# Substitutions in a minibinder against type-4 uracil-DNA glycosylase

The target is a bacterial type-4 uracil-DNA glycosylase.

Target sequence: MGPVSTELQELRIEAESCTRCALSETRNKVVFGEGSSHADVMFVGEAPGKDEDLKGKPFVGAAGRLLGELLEEIALGRDEVYIANVLKCRPPGNRDPRPEEIDCCKGYLQQQLEIISPKVVVTLGNFATKLLLRTETGITRMRGRRYEWWRDTILIPTFHPAAALRGSSRLPDMRADFELIRLTLEETTDTSNEEDAPCPTQDPVQDKLFP

Starting binder: MRYAIIPYRDLSGREYELLVRRVRTPDGRTRLAVRRADDPPDSRFVLMSDNDLLWELFFRTPDSGISSVEELLDRIR

The two are predicted to dock like this:
């Protein structure tokens, strides 16, 4: 057995005992993320909710079940993707994350992205979309498109599944967005089929720029 | 041609400076030429997109409010 996901497991252990910000004083459990350490697509939400905080797993309620159904519609299982949030600890009362909490916690997301190296990142809802695309434009306008993002990653925003549960009119849009995810994954697979090359390593010169 | 100096403080509190300028590559695209200010004088510049620089800084520094390289460069002047 090789050290597959050893770096991700070590990061999980570190995150599960983290006290970098005040959310460590109010959380029940850290919600690090779950899924394949080799996933081609990674879903990024805002922060753990109540059920996630109690169970230590992302997207475990009705929203999580809908996410699973949308994945099945494009022939993916939860175990084939990676699912995480920007924050790993629940803000009290499900309030919005604060800037200092994001600053303390974003290193875990950064390292997850570097270790997993997905081709596609899907942001779920307004908060994650605005943060990762540096925009004030809301999810209704941003969704349904592909954006070039960091290190050749393609970012696709969609609604948070909870929004589709509150209003069924958003479910057809989410299905269209998941079809776009499927098409995008097929495109990246086709361009790499003949090469059979490992994912591009992190640019060594970028490592040299940031000690 | 002049370089903008981008000071930054990493998450451990250490301070660094990047030298940045826009360049046109042979394919006609505009990129950023970036190096560390404390590197030897003959060090090569790294070519990168605006997006790559913004996200490297986002993840490595406490300053997460900058939405473009133009905004970042304006804050330094």
């Amino acid at each position: 057995m090789g050290p597959v996901s050893t770096e991700l497991q070590e990061l999980r252990i570190e995150a599960e005992s983290c006290t970098r910000c005040a959310l460590s004083e109010t959380r029940n459990k850290v919600v690090f993320g779950e899924g394949s350490s080799h996933a081609d697509v990674m879903f990024v939400g805002e922060a753990p909710g109540k059920d996630e905080d109690l169970k230590g797993k992302p997207f475990v309620g009705a929203a999580g079940r809908l996410l699973g159904e949308l994945l099945e519609e494009i022939a993916l299982g939860r175990d084939e993707v990676y699912i995480a949030n920007v924050l790993k600890c629940r803000p009290p009362g499900n309030r919005d994350p604060r800037p200092e909490e994001i600053d303390c916690c974003k290193g875990y997301l950064q390292q997850q992205l570097e270790i997993i190296s997905p081709k596609v990142v899907v942001t779920l809802g307004n908060f994650a979309t605005k943060l990762l695309l540096r925009t004030e434009t809301g999810i209704t306008r941003m969704r349904g498109r592909r954006y070039e993002w960091w290190r050749d990653t393609i970012l696709i925003p969609t609604f948070h599944p909870a929004a589709a549960l509150r209003g069924s009119s958003r479910l057809p849009d989410m299905r269209a967005d998941f079809e776009l995810i499927r098409l995008t994954l097929e495109e990246t697979t086709d361009t790499s089929n003949e090469e059979d090359a490992p994912c591009p390593t992190q640019d060594p010169v970028q490592d040299k720029l940031f000690p | 041609m002049r370089y903008a100096i981008i000071p930054y403080r990493d998450l451990s509190g250490r301070e660094y400076e990047l030298l940045v300028r826009r360049v046109r590559t042979p394919d006609g695209r505009t990129r950023l030429a970036v190096r560390r200010a404390d590197d030897p004088p003959d060090s090569r510049f790294v070519l990168m997109s605006d997006n790559d620089l913004l996200w490297e800084l986002f993840f490595r520094t406490p300053d997460s409010g900058i939405s473009s390289v133009e905004e970042l460069l304006d804050r330094i002047r």

Every structure and every effect on binding described here comes from computation rather than experiment.

## 1. F59L

Phe59, in the binder's first helix, packs against the target's Gln110, Trp149 and Trp150. With F59L installed, the binder is predicted to be inferior to the starting design, which remains the incumbent, the best so far. The variant cannot be placed confidently, but leucine may be too small to replace a ring beside two tryptophans.

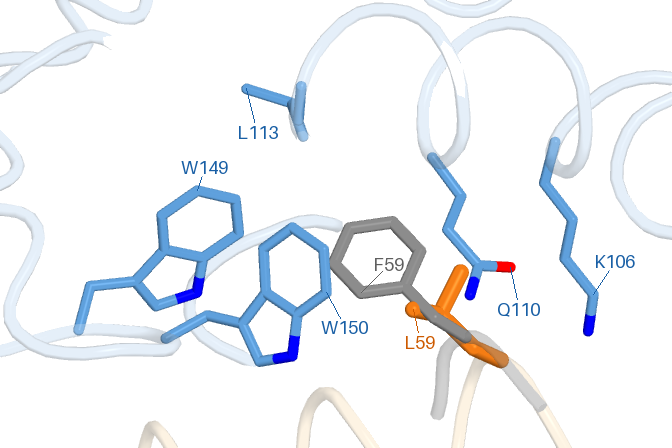
F59L near target Gln110, Trp149 and Trp150, with the old side chain gray, the new one orange and target residues blue. Dashes in these pictures mark polar contacts in a single prediction; the text goes by what most predictions agree on, which may be fewer bonds.

## 2. L18E

The binder's Leu18, on strand 2, rests against target Phe210. Given L18E, the model expects greatly diminished binding. No reliable pose emerges; a carboxylate is probably costly where a hydrocarbon covered an aromatic ring.

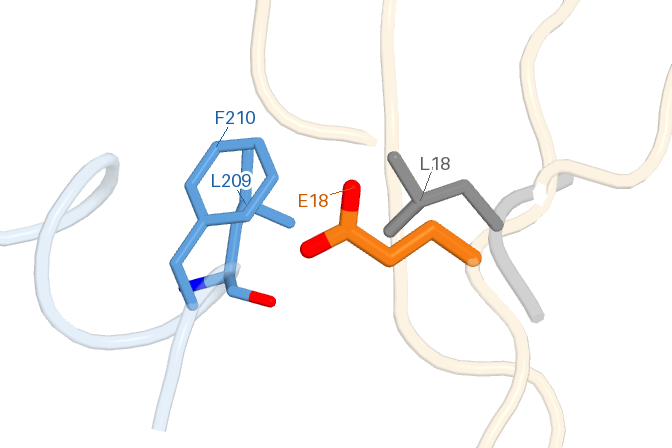
L18E, overlaid on the incumbent's pose, near target Leu209 and Phe210.

## 3. F59Y

F59Y adds a hydroxyl to the binder ring that meets target Gln110, Trp149 and Trp150. In the prediction, this variant underperforms the incumbent. Its contacts are uncertain, but together with leucine it suggests a site that suits phenylalanine's size and nonpolar tip.

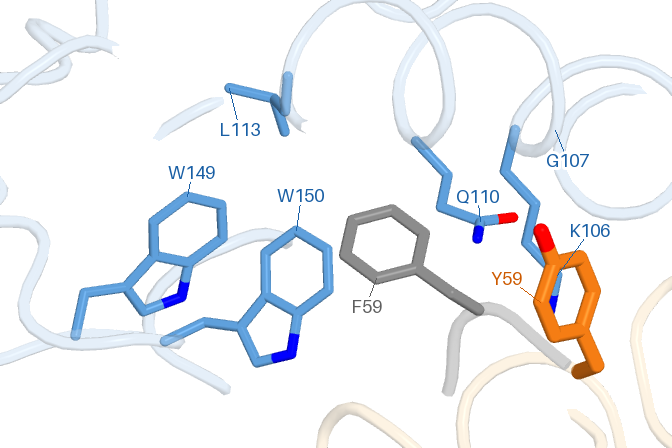
F59Y, overlaid on the incumbent's pose, near target Gln110, Trp149 and Trp150.

## 4. L57Q

Leu57, in the binder's first helix, also lies against target Phe210. The L57Q variant is predicted to bind far less tightly than the incumbent. Its placement is unresolved, though a polar amide plausibly disrupts the hydrophobic cluster around that ring.

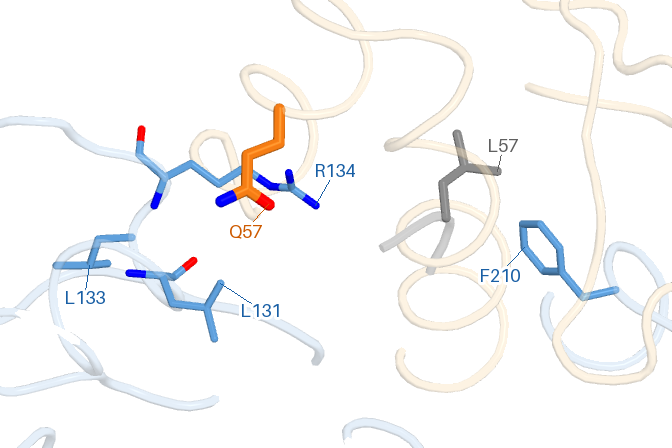
L57Q, overlaid on the incumbent's pose, with target Leu131, Arg134 and Phe210.

## 5. F58Q

The binder's Phe58 packs on target Lys106 and Leu131, and its backbone hydrogen-bonds to Lys106. With F58Q, computed binding comes out weaker than for the incumbent. No dependable contacts are available. Glutamine could still make the backbone bond, so lost ring packing is the likelier cause.

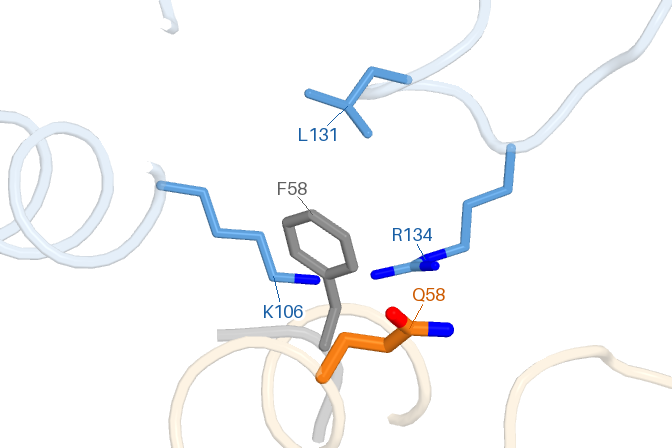
F58Q beside target Lys106, Leu131 and Arg134.

## 6. D52P

Asp52, in the binder's first helix, hydrogen-bonds to the backbone of target Arg151. With D52P installed, the binder is expected to be far inferior. The model settles on no clear pose. Proline lacks the carboxylate and, having no backbone NH, may also disturb the helix.

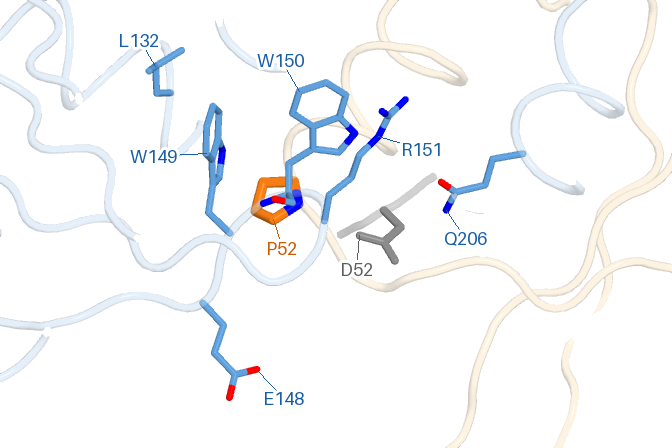
D52P, overlaid on the incumbent's pose, near target Trp150, Arg151 and Gln206.

## 7. E56K

The binder's Glu56 forms a salt bridge with target Arg151, hydrogen-bonds to Trp150, and packs on Trp150 and Phe210. Given E56K, the model expects diminished binding. The geometry is uncertain, but reversing the charge would turn attraction to Arg151 into repulsion.

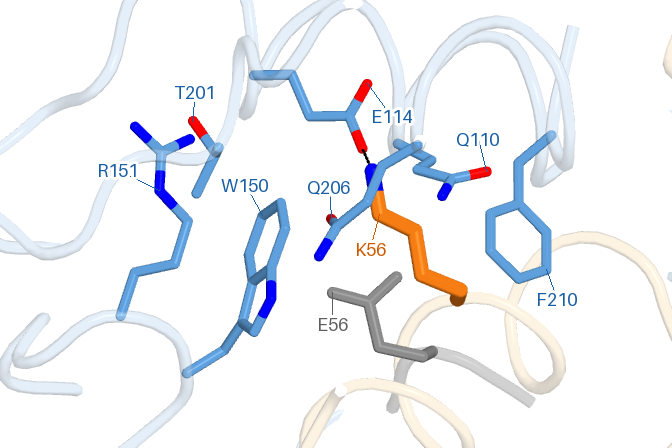
E56K near target Trp150, Arg151 and Phe210.

## 8. E56R

E56R puts arginine in place of the same binder glutamate, the partner of target Trp150 and Arg151. This variant is computed to underperform the incumbent. It too lacks a trustworthy pose. Arginine's extra hydrogen-bond donors probably cannot make up for a positive charge facing Arg151.

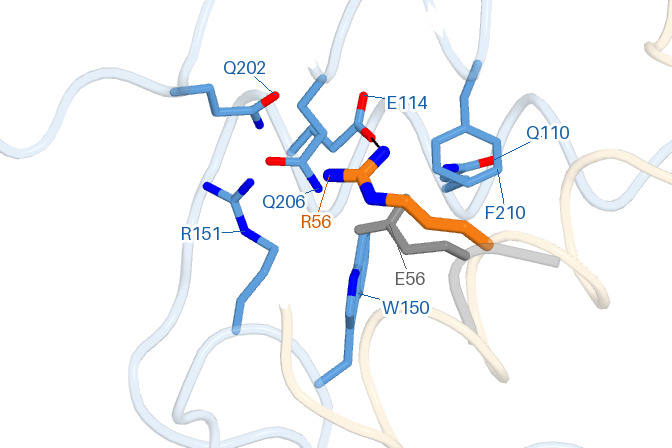
E56R alongside target Trp150, Arg151 and Phe210.

## 9. D52W

D52W replaces the binder aspartate that bonds to target Arg151's backbone with a large aromatic group. The variant is predicted to bind less tightly than the incumbent. Where the indole sits is unclear. Both it and proline remove a compact hydrogen-bond acceptor, with proline's heavier penalty perhaps reflecting backbone strain.

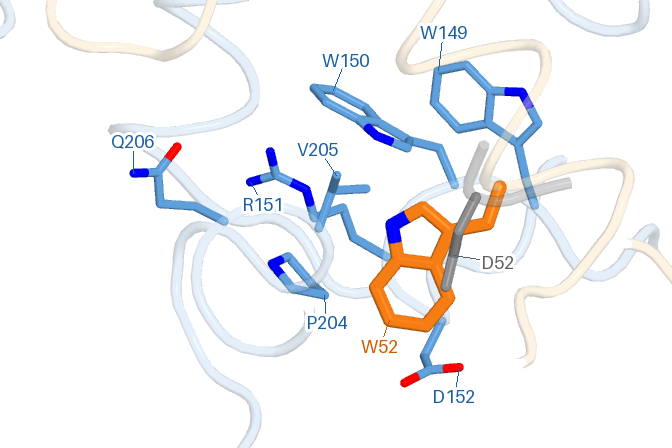
D52W near target Trp150, Arg151 and Gln206.

## 10. E56H

E56H sets a mostly neutral ring where the binder's glutamate meets target Trp150, Arg151 and Phe210. Modelled binding comes out weaker than for the incumbent. The pose is again doubtful, but the result suggests that losing the acid hurts even without a full charge reversal.

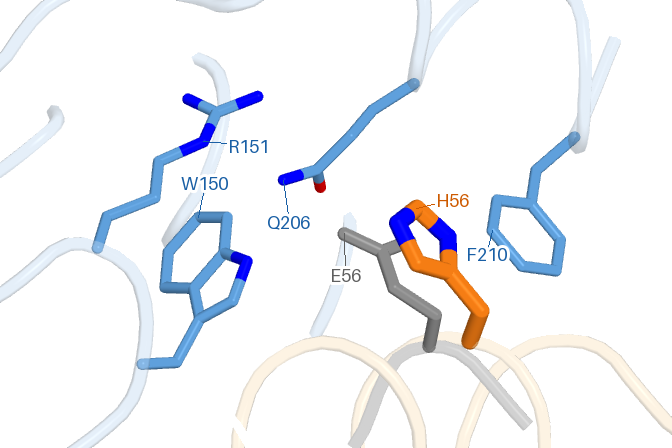
E56H with target Trp150, Arg151, Gln206 and Phe210.

## 11. L53K

Leu53, in the binder's first helix, only grazes target Phe210. With L53K installed, the binder is predicted to be far inferior. There is no convincing pose, and so light a contact does not explain the drop. The leucine may support the binder's own fold.

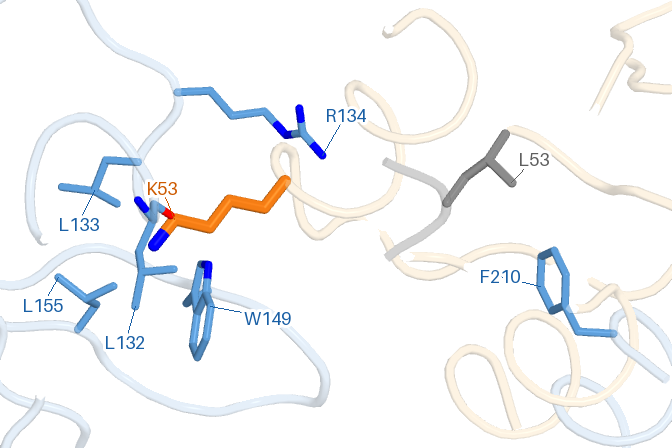
L53K, overlaid on the incumbent's pose, with target Trp149 and Phe210.

## 12. L11K

The binder's Leu11 sits in a loop, just brushing target Asp103. Given L11K, the model expects diminished binding, so the starting design is still the incumbent. Lysine could in principle pair with the aspartate, but no firm pose supports this, and the cause remains unexplained.

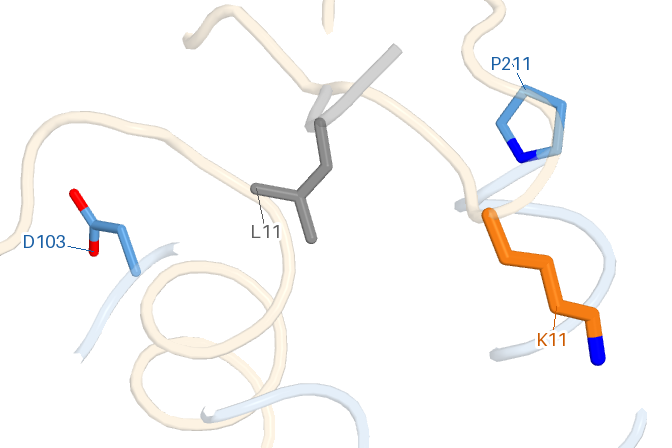
L11K, overlaid on the incumbent's pose, near target Asp103 and Pro211.

## 13. I66M

Ile66, in the binder's second helix, makes marginal contact with target Arg134. In the prediction, I66M outperforms the incumbent by a wide margin and takes its place. Met66 packs on Arg134, as does the binder's Glu70 now, while binder Phe59 gains contact with target Lys106. The longer, unbranched methionine probably reaches the nonpolar stem of the arginine more easily.

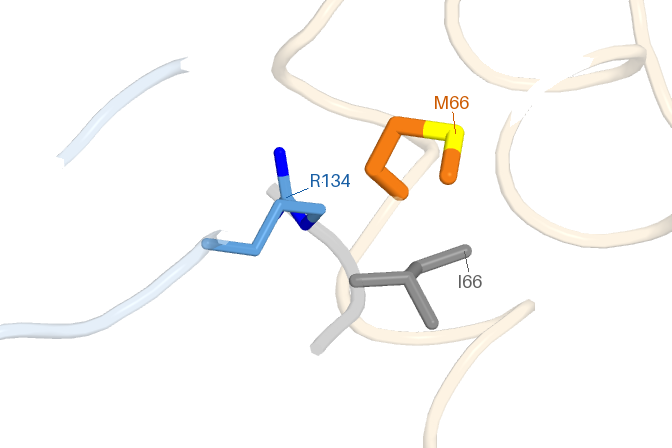
I66M next to target Arg134.

## 14. E56L

In the I66M incumbent, binder Glu56 keeps its contacts with target Trp150, Arg151 and Phe210, but also lies near the like-charged Glu114. The E56L variant is predicted to bind less tightly and is set aside.

Leu56 retains only the packing on Phe210. Binder Tyr16 also loses target Pro211, and binder Val46 loses target Leu209. The glutamate's salt bridge and hydrogen bond appear to outweigh any repulsion from Glu114, which fits all the substitutions tried here.

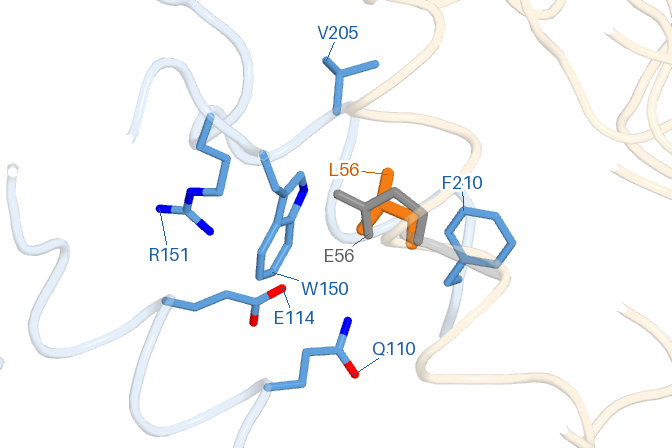
E56L near target Glu114, Trp150, Arg151 and Phe210.

## 15. W55A

Trp55, in the binder's first helix, spans target Leu132, Leu133, Arg134, Trp149 and Trp150. With W55A added to I66M, computed binding comes out far stronger, and the variant becomes the incumbent.

Ala55 touches only the two tryptophans, but contacts appear elsewhere. Binder Arg29 and Arg31 form salt bridges with target Glu148, binder Asn51 packs on target Trp149, and binder Glu56 is no longer close to target Glu114. The bulky indole may have kept the surfaces from settling together, so a residue with many contacts can still be worth shrinking.

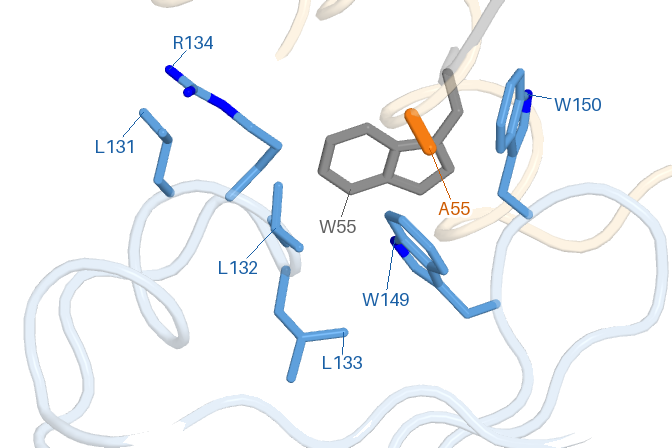
W55A with target Leu132, Leu133, Arg134, Trp149 and Trp150.

## What the target wants from a binder

The best design combines I66M and W55A. Its modelled interface is confident, and its predicted binding far exceeds that of the start.

Final binder: MRYAIIPYRDLSGREYELLVRRVRTPDGRTRLAVRRADDPPDSRFVLMSDNDLLAELFFRTPDSGMSSVEELLDRIR

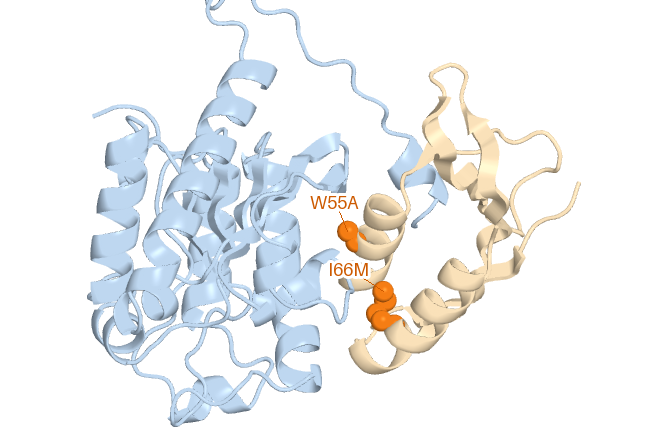
The final complex, with the target pale blue, the binder pale orange and the changed side chains as orange spheres.

The predictions favor a first helix with phenylalanine at binder position 58, against target Lys106 and Leu131, and at 59, against Gln110, Trp149 and Trp150. They favor leucines at binder positions 18 and 57 to cover target Phe210, and acids at 52 and 56 to engage the backbone and charge of target Arg151.

They also favor a small side chain at binder position 55, facing the target tryptophans, and a long, flexible, nonpolar one at 66, along target Arg134. Binder Arg29 and Arg31 complement target Glu148, although neither was varied.

The changes to avoid, by these calculations, are polar or charged groups in place of the leucines at Phe210, loss of either acid, and especially proline at binder position 52. Light contact is no guarantee that a position is free to change, since the model prefers leucine to lysine at both 11 and 53.